# Designing a nanobody against a Streptomyces acyl carrier protein

A serine in an Asp-Ser-Leu motif, at the start of a helix, is the landmark of this site. In acyl carrier proteins such as our Streptomyces target, this serine normally bears the phosphopantetheine arm. Beside it lie a hydrophobic helix face and an acidic loop.

Target sequence: MMTEQDVQAFGAQALASLLKDYFNLPADKLSPTATIEELGLDSLGLMELVVVLEERTGADLNDRLSDISPSDTLEQVAATIESAVVGSSLGEGLG

Starting nanobody: QVQLQESGGGLVQPGGSLRLSCAASGTTSRPLGMGWYRQAPGKERELVASIFGKHMINYAESVEGRFTISRDNVKNTLYLQMNSLKPEDTAMYYCRDERRGSWGQGTQVTVSS

Folding the sequences together gives this model.
């Protein structure tokens, strides 16, 4: 389980590593500007990614990632994930 | 616990159309990813179409251009519009909540002249 600081540091490089290791995506195609569509990552792949992210972060991501689209880049998706995880933590802490 | 109920199957002639529905209930959160699968006699269950969130949609090559997956988040219902049906599409069709791995009981589609 990642700590809050590890969660807040989640970025495009961490996402690329996860995609390489868990999804066997070629490292040379995992640039920050590559789109989800260009990487060949489909709806089932994204659902598997969500499950892995929930396991690693301990966060409940629910519908927080529902706006991800095929045209989003890897860095945009990483920012969306970071925002979703931070929002979950801040909501609990500010409550 | 998610409960899934498929409907809309039936007997149809080649070239016909059917619309399948999958009502989801009994959940504390909406399923983020859902899919339609099918299983013909003697074959393994195969993916037909899947949807993640609002924008990520994928189809099996064999149905692309003929089938359309969609969802109504207000009714919590998943749809599969099947056009230009072929005998090869004959199968039991299942919906699935991909996060939880939950299956519906299935609805039979039979395409026969």
């Amino acid at each position: 389980m990642m700590t809050e600081q590890d969660v807040q540091a989640f970025g495009a490089q961490a996402l690329a590593s996860l995609l390489k290791d868990y999804f066997n995506l070629p490292a040379d195609k995992l640039s920050p500007t590559a789109t989800i569509e260009e990487l060949g990552l489909d709806s089932l792949g994204l659902m598997e990614l969500v499950v892995v992210l929930e396991e690693r972060t301990g966060a409940d991501l629910n519908d927080r990632l529902s706006d991800i689209s095929p045209s989003d880049t890897l860095e945009q998706v990483a920012a969306t994930i970071e925002s979703a995880v931070v929002g979950s933590s801040l909501g609990e802490g500010l409550g | 616990q998610v409960q899934l109920q498929e409907s809309g199957g039936g007997l149809v002639q080649p070239g016909g159309s059917l619309r399948l529905s999958c009502a989801a209930s009994g959940t504390t959160s909406r399923p983020l990813g859902m899919g339609w699968y099918r299983q013909a006699p003697g074959k393994e269950r195969e993916l037909v179409a899947s949807i993640f969130g609002k924008h990520m949609i994928n189809y099996a090559e064999s149905v692309e251009g003929r089938f359309t997956i969609s969802r109504d988040n207000v009714k919590n219902t998943l749809y599969l519009q099947m056009n230009s049906l072929k005998p090869e599409d004959t199968a039991m069709y299942y919906c699935r909540d991909e996060r939880r791995g939950s299956w519906g009981q299935g609805t039979q589609v039979t395409v026969s002249s």

All structures here are computed, and every gain, loss or neutral effect is an estimate rather than a measurement. Numbering runs sequentially along each chain, without an antibody scheme. Each variant makes one edit to the nanobody and is compared with the running best, initially the starting design.

## Asn58Asp

Asn58Asp, in CDR2, is predicted to stabilize the complex. Both residues touch the target's Asp42 and hydrogen-bond to its Ser43, including the backbone. A carboxylate may be the better acceptor at the start of a helix, outweighing repulsion from Asp42. The edit is carried forward.

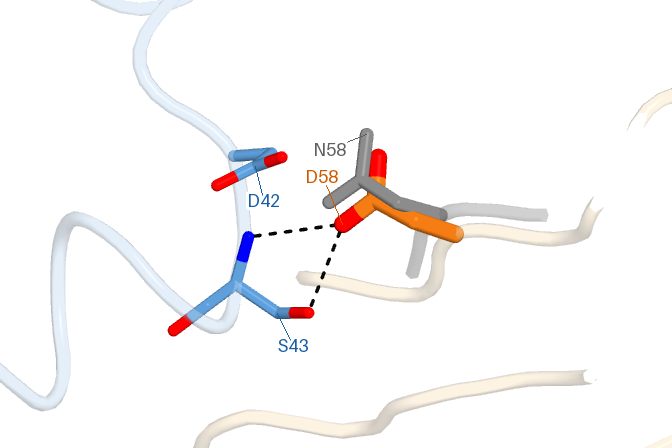
Asn58Asp beside target Asp42 and Ser43, with the old side chain gray, the new one orange and target residues blue. The close-ups each come from a single predicted structure, whose polar contacts are dashed; only those that persist from model to model count as bonds in the text.

## Phe52Pro

For Phe52Pro, in CDR2, the prediction is strong destabilization. The phenylalanine lies against the target's Ser43, Leu46, Met47 and Val50, whereas the proline variant has no reliable modelled pose. Losing the ring probably empties this hydrophobic patch, and proline may also distort the backbone.

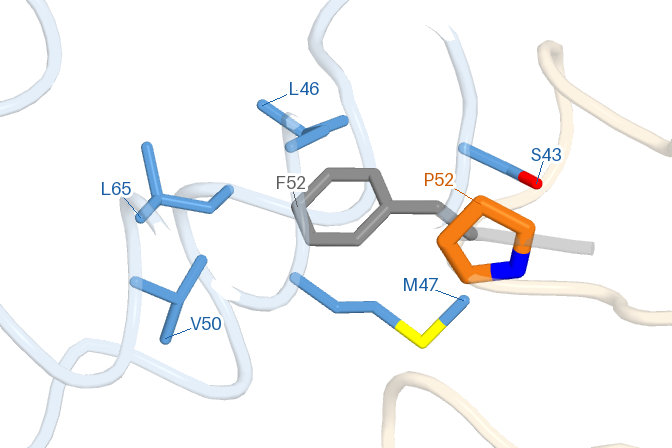
Phe52Pro with target Ser43, Leu46, Met47, Val50 and Leu65.

## Ser50Asn

Ser50Asn, also in CDR2, is predicted to destabilize the complex. Asparagine keeps serine's hydrogen bond to target Ser43 and contact with Leu44, and presses against Ser43 too. However, the nanobody's framework Leu47 loses touch with target Leu44, suggesting that the extra bulk disturbs a close fit.

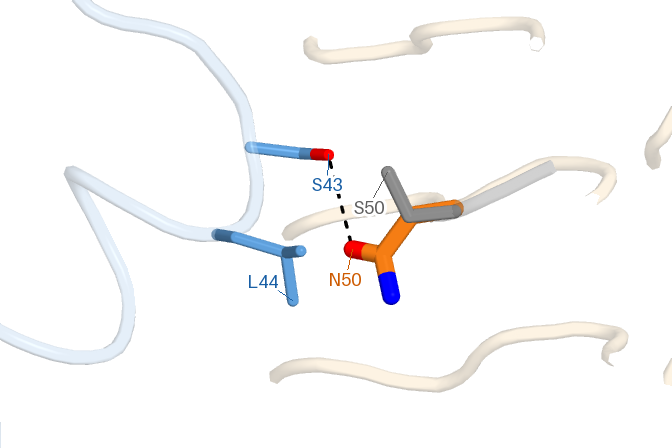
Ser50Asn with target Ser43 and Leu44.

## Ser29Ile

Ser29Ile, in CDR1, leaves predicted stability about the same. Both side chains only graze the target's Asn62, so the added hydrophobic surface apparently finds little to cover. Ser29 stays.

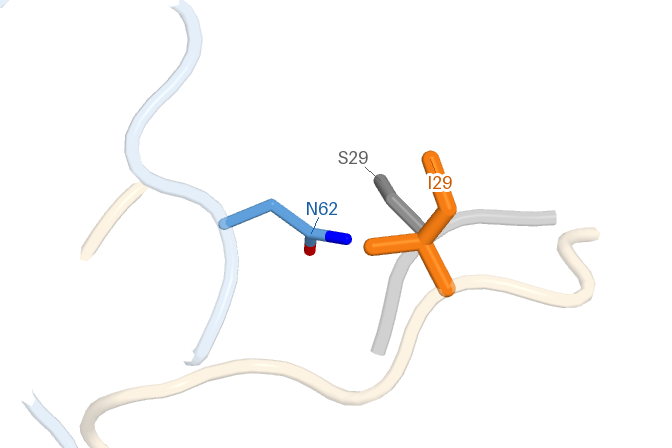
Ser29Ile with target Asn62.

## Met56Val

The CDR2 edit Met56Val is predicted to stabilize the complex. Valine gives up methionine's contacts with target Ile36 and Asp42 but retains Ser43, Leu46, Ser69 and Pro70. Meanwhile, the nanobody's Leu32 reaches target Leu65, and its Phe52 reaches target Ile68. The compact side chain may let its neighbors settle closer. Val56 joins Asp58 in the running best.

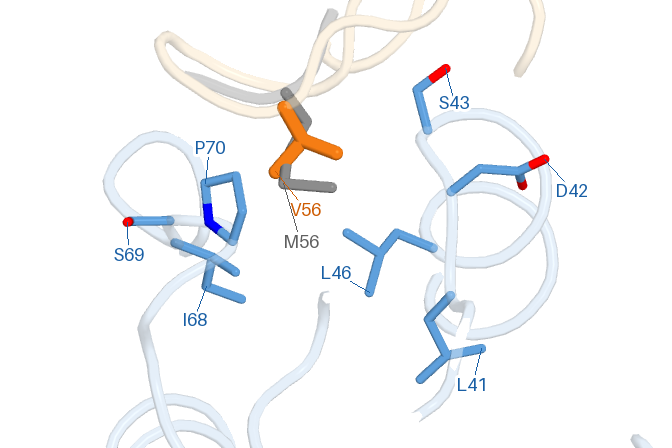
Met56Val with target Leu41, Asp42, Ser43, Leu46, Ile68, Ser69 and Pro70.

## Ser50Lys

Ser50Lys is predicted to destabilize the complex severely. Serine fits against the target's Ser43 and Leu44, but with lysine no dependable pose emerges. As with asparagine, limited room is a plausible cause, here compounded by a charge that is costly to bury.

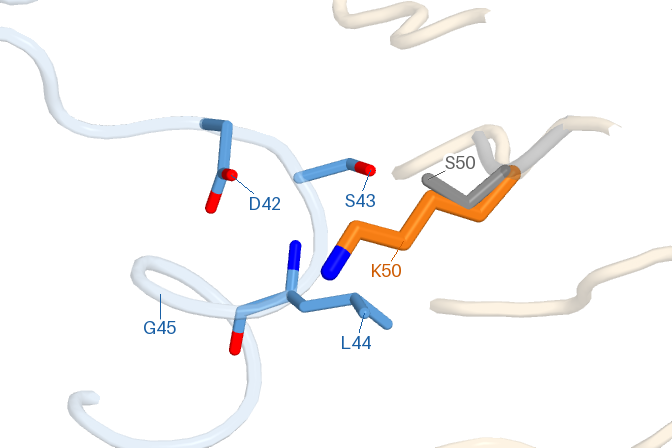
Ser50Lys laid onto the earlier design's pose, with target Asp42, Ser43, Leu44 and Gly45.

## Glu98Met

Predicted stability falls with Glu98Met, in CDR3. Glutamate touches the target's Leu44 and Met47, while methionine keeps only Met47. The nanobody's Ser50 also loses Leu44. Its Val56 and Arg99 gain contacts with target Asp42 and Asn62, respectively, but these apparently fail to compensate for uncovering the leucine.

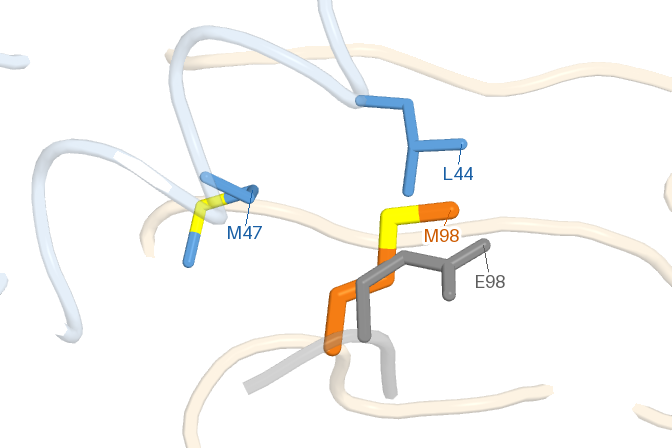
Glu98Met with target Leu44 and Met47.

## Ser29Asp

Ser29Asp has essentially no predicted effect on stability. In place of serine's faint contact with target Asn62, aspartate brings a negative charge near target Asp60, while the nanobody's Arg99 picks up Asn62. The effects may cancel, or both may be small. The running best is unchanged.

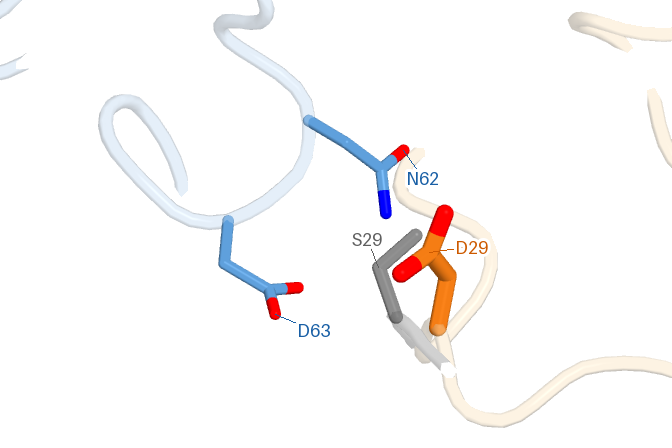
Ser29Asp with target Asn62 and Asp63.

## Arg99Val

A large destabilization is predicted for Arg99Val, in CDR3. Arginine rests on the target's Met47 and forms salt bridges with Glu54 and Asp60. The valine variant cannot be placed with confidence. Short and uncharged, valine can supply neither salt bridge, which likely removes an anchor.

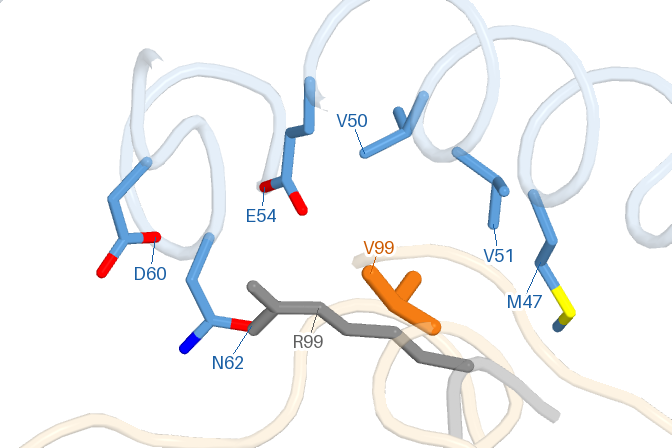
Arg99Val with target Met47, Val50, Val51, Glu54, Asp60 and Asn62.

## His55Ser

His55Ser, in CDR2, is predicted to destabilize the complex. Histidine lies against the target's Asp67 and Ser69, and serine trades both contacts for a hydrogen bond to the backbone of Ile68. The ring's coverage of this loop seems worth more than that bond.

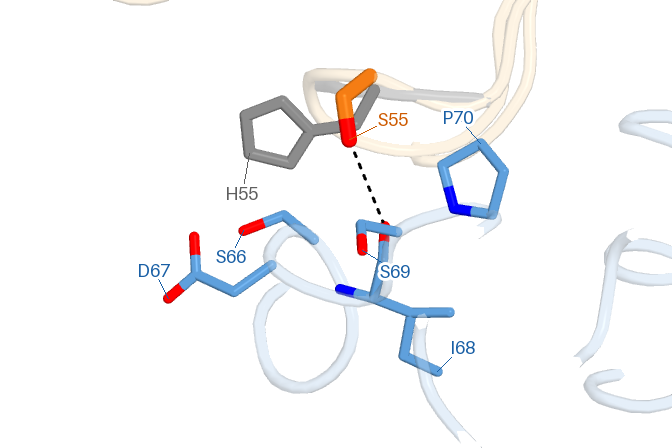
His55Ser with target Ser66, Asp67, Ile68, Ser69 and Pro70.

## Phe52Met

With Phe52Met, the model predicts a sharply destabilized complex. Methionine still meets target Ser43, Leu46 and Met47 but misses Val50 and Ile68, although the nanobody's Val56 now touches Ile68. Taken with the proline variant, this suggests that the patch needs a broad ring and that hydrophobicity alone is insufficient.

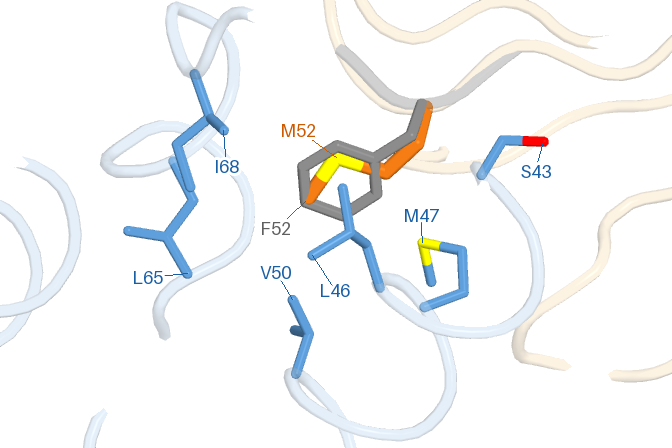
Phe52Met with target Ser43, Leu46, Met47, Val50, Leu65 and Ile68.

## Arg30Leu

Arg30Leu, in CDR1, brings a predicted stabilization. Leucine preserves the backbone hydrogen bond to target Asn62 but loses arginine's salt bridge with Asp63. The nanobody's Ser29 now hydrogen-bonds to Asp63, and its Arg99 contacts Asn62. A salt bridge exposed to water often contributes little, so the rearranged contacts may more than repay its loss. Leu30 enters the running best.

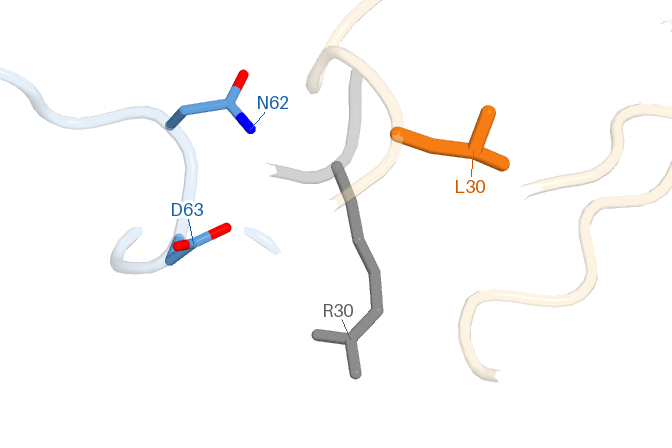
Arg30Leu with target Asn62 and Asp63.

## Ser29Tyr

Ser29Tyr is predicted to destabilize the complex. In the running best, serine now hydrogen-bonds to both Asn62 and Asp63 of the target. Tyrosine merely rests against Asp63, and the nanobody's Arg99 loses Asn62. The isoleucine and aspartate edits were neutral before these bonds formed, so the position may have become more demanding.

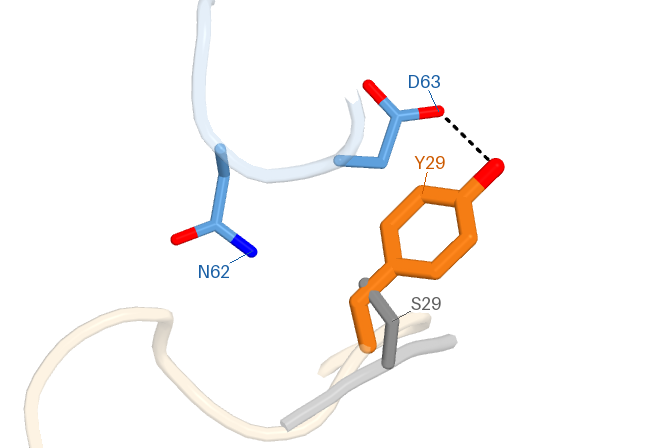
Ser29Tyr with target Asn62 and Asp63.

## Glu98Asp

Glu98Asp is predicted neither to stabilize nor to destabilize the complex appreciably. Unlike methionine, aspartate keeps both the charge and the contact with target Leu44. Target Ser43 swaps partners, losing hydrogen bonds with the nanobody's Ser50 and Asp58 and gaining them with the backbone of Ile51 and Phe52. The exchange appears even, and Glu98 stays.

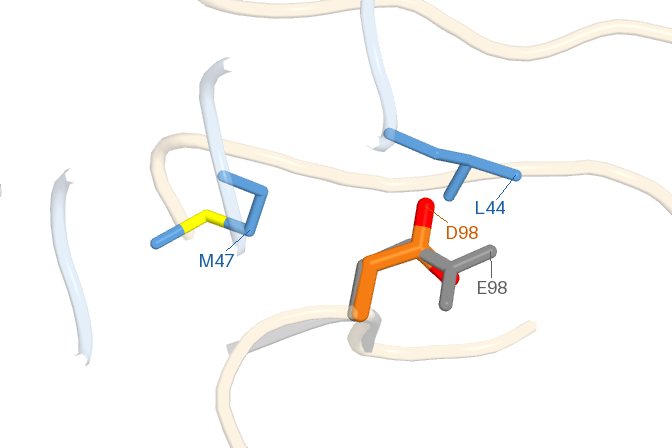
Glu98Asp with target Leu44 and Met47.

## Gly53Thr

Gly53Thr, in CDR2, is predicted to destabilize the complex greatly. Glycine only brushes target Ser66, whereas threonine contacts Ser66 and Ile68 and hydrogen-bonds to the Ile68 backbone. Next door, however, the nanobody's Lys54 loses its backbone hydrogen bond and packing with Ser66, along with its salt bridge to Asp67. Glycine probably permits a turn shape or close approach that threonine cannot.

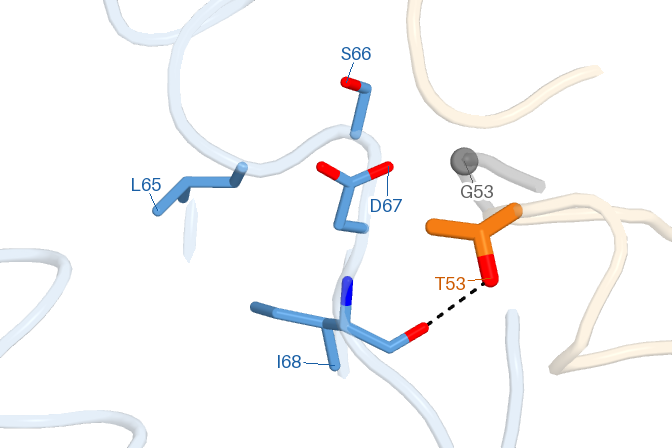
Gly53Thr with target Leu65, Ser66, Asp67 and Ile68.

## Lys54Asp

Predicted stability holds roughly steady with Lys54Asp, in CDR2. Aspartate loses lysine's packing against target Ser66 and turns the salt bridge with Asp67 into a meeting of like charges. The backbone-to-backbone hydrogen bond with Ser66 survives, suggesting that the main chain matters more than the charge here. Lys54 is retained.

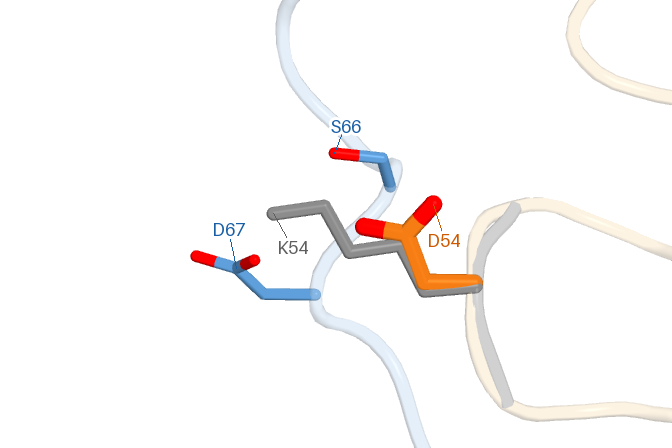
Lys54Asp with target Ser66 and Asp67.

## The resulting design

The overall best combines Arg30Leu, Met56Val and Asn58Asp. Its interface is modelled with confidence, and its complex is predicted to be far more stable than the starting one.

Final nanobody: QVQLQESGGGLVQPGGSLRLSCAASGTTSLPLGMGWYRQAPGKERELVASIFGKHVIDYAESVEGRFTISRDNVKNTLYLQMNSLKPEDTAMYYCRDERRGSWGQGTQVTVSS

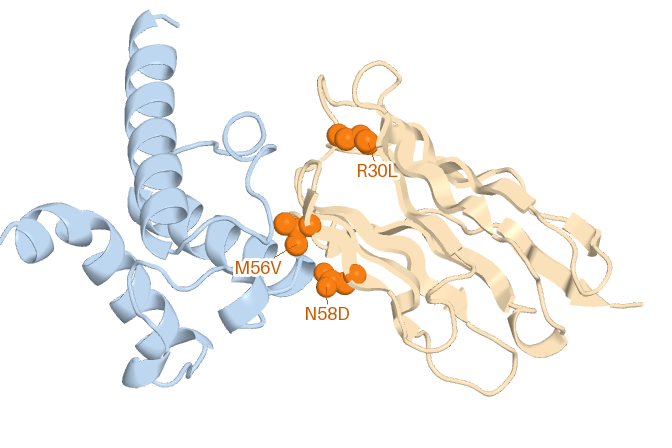
The whole final complex, with the target pale blue, the nanobody pale orange and side chains that differ from the start as orange spheres.

## What this target wants from a binder

The predictions favor a broad aromatic ring at nanobody position 52, covering the target's Leu46, Met47, Val50 and Ile68, and an arginine at 99 that reaches target Glu54 and Asp60. Around target Ser43, they favor a small serine at nanobody position 50, a compact valine at 56 and an aspartate at 58. Either acidic residue serves at 98, against target Leu44.

Along the target's loop, the modelled interface prefers the nanobody's Gly53, the backbone hydrogen bond from position 54 and the ring of His55. It also favors Leu30 paired with a Ser29 that can hydrogen-bond to target Asn62 and Asp63.

The edits to avoid, on these predictions, are those that enlarge nanobody positions 50 or 53, remove the rings at 52 or 55, or give up Arg99. Charge needs judging position by position: the salt bridges from 30 and 54 appear dispensable, while those from 99 appear central.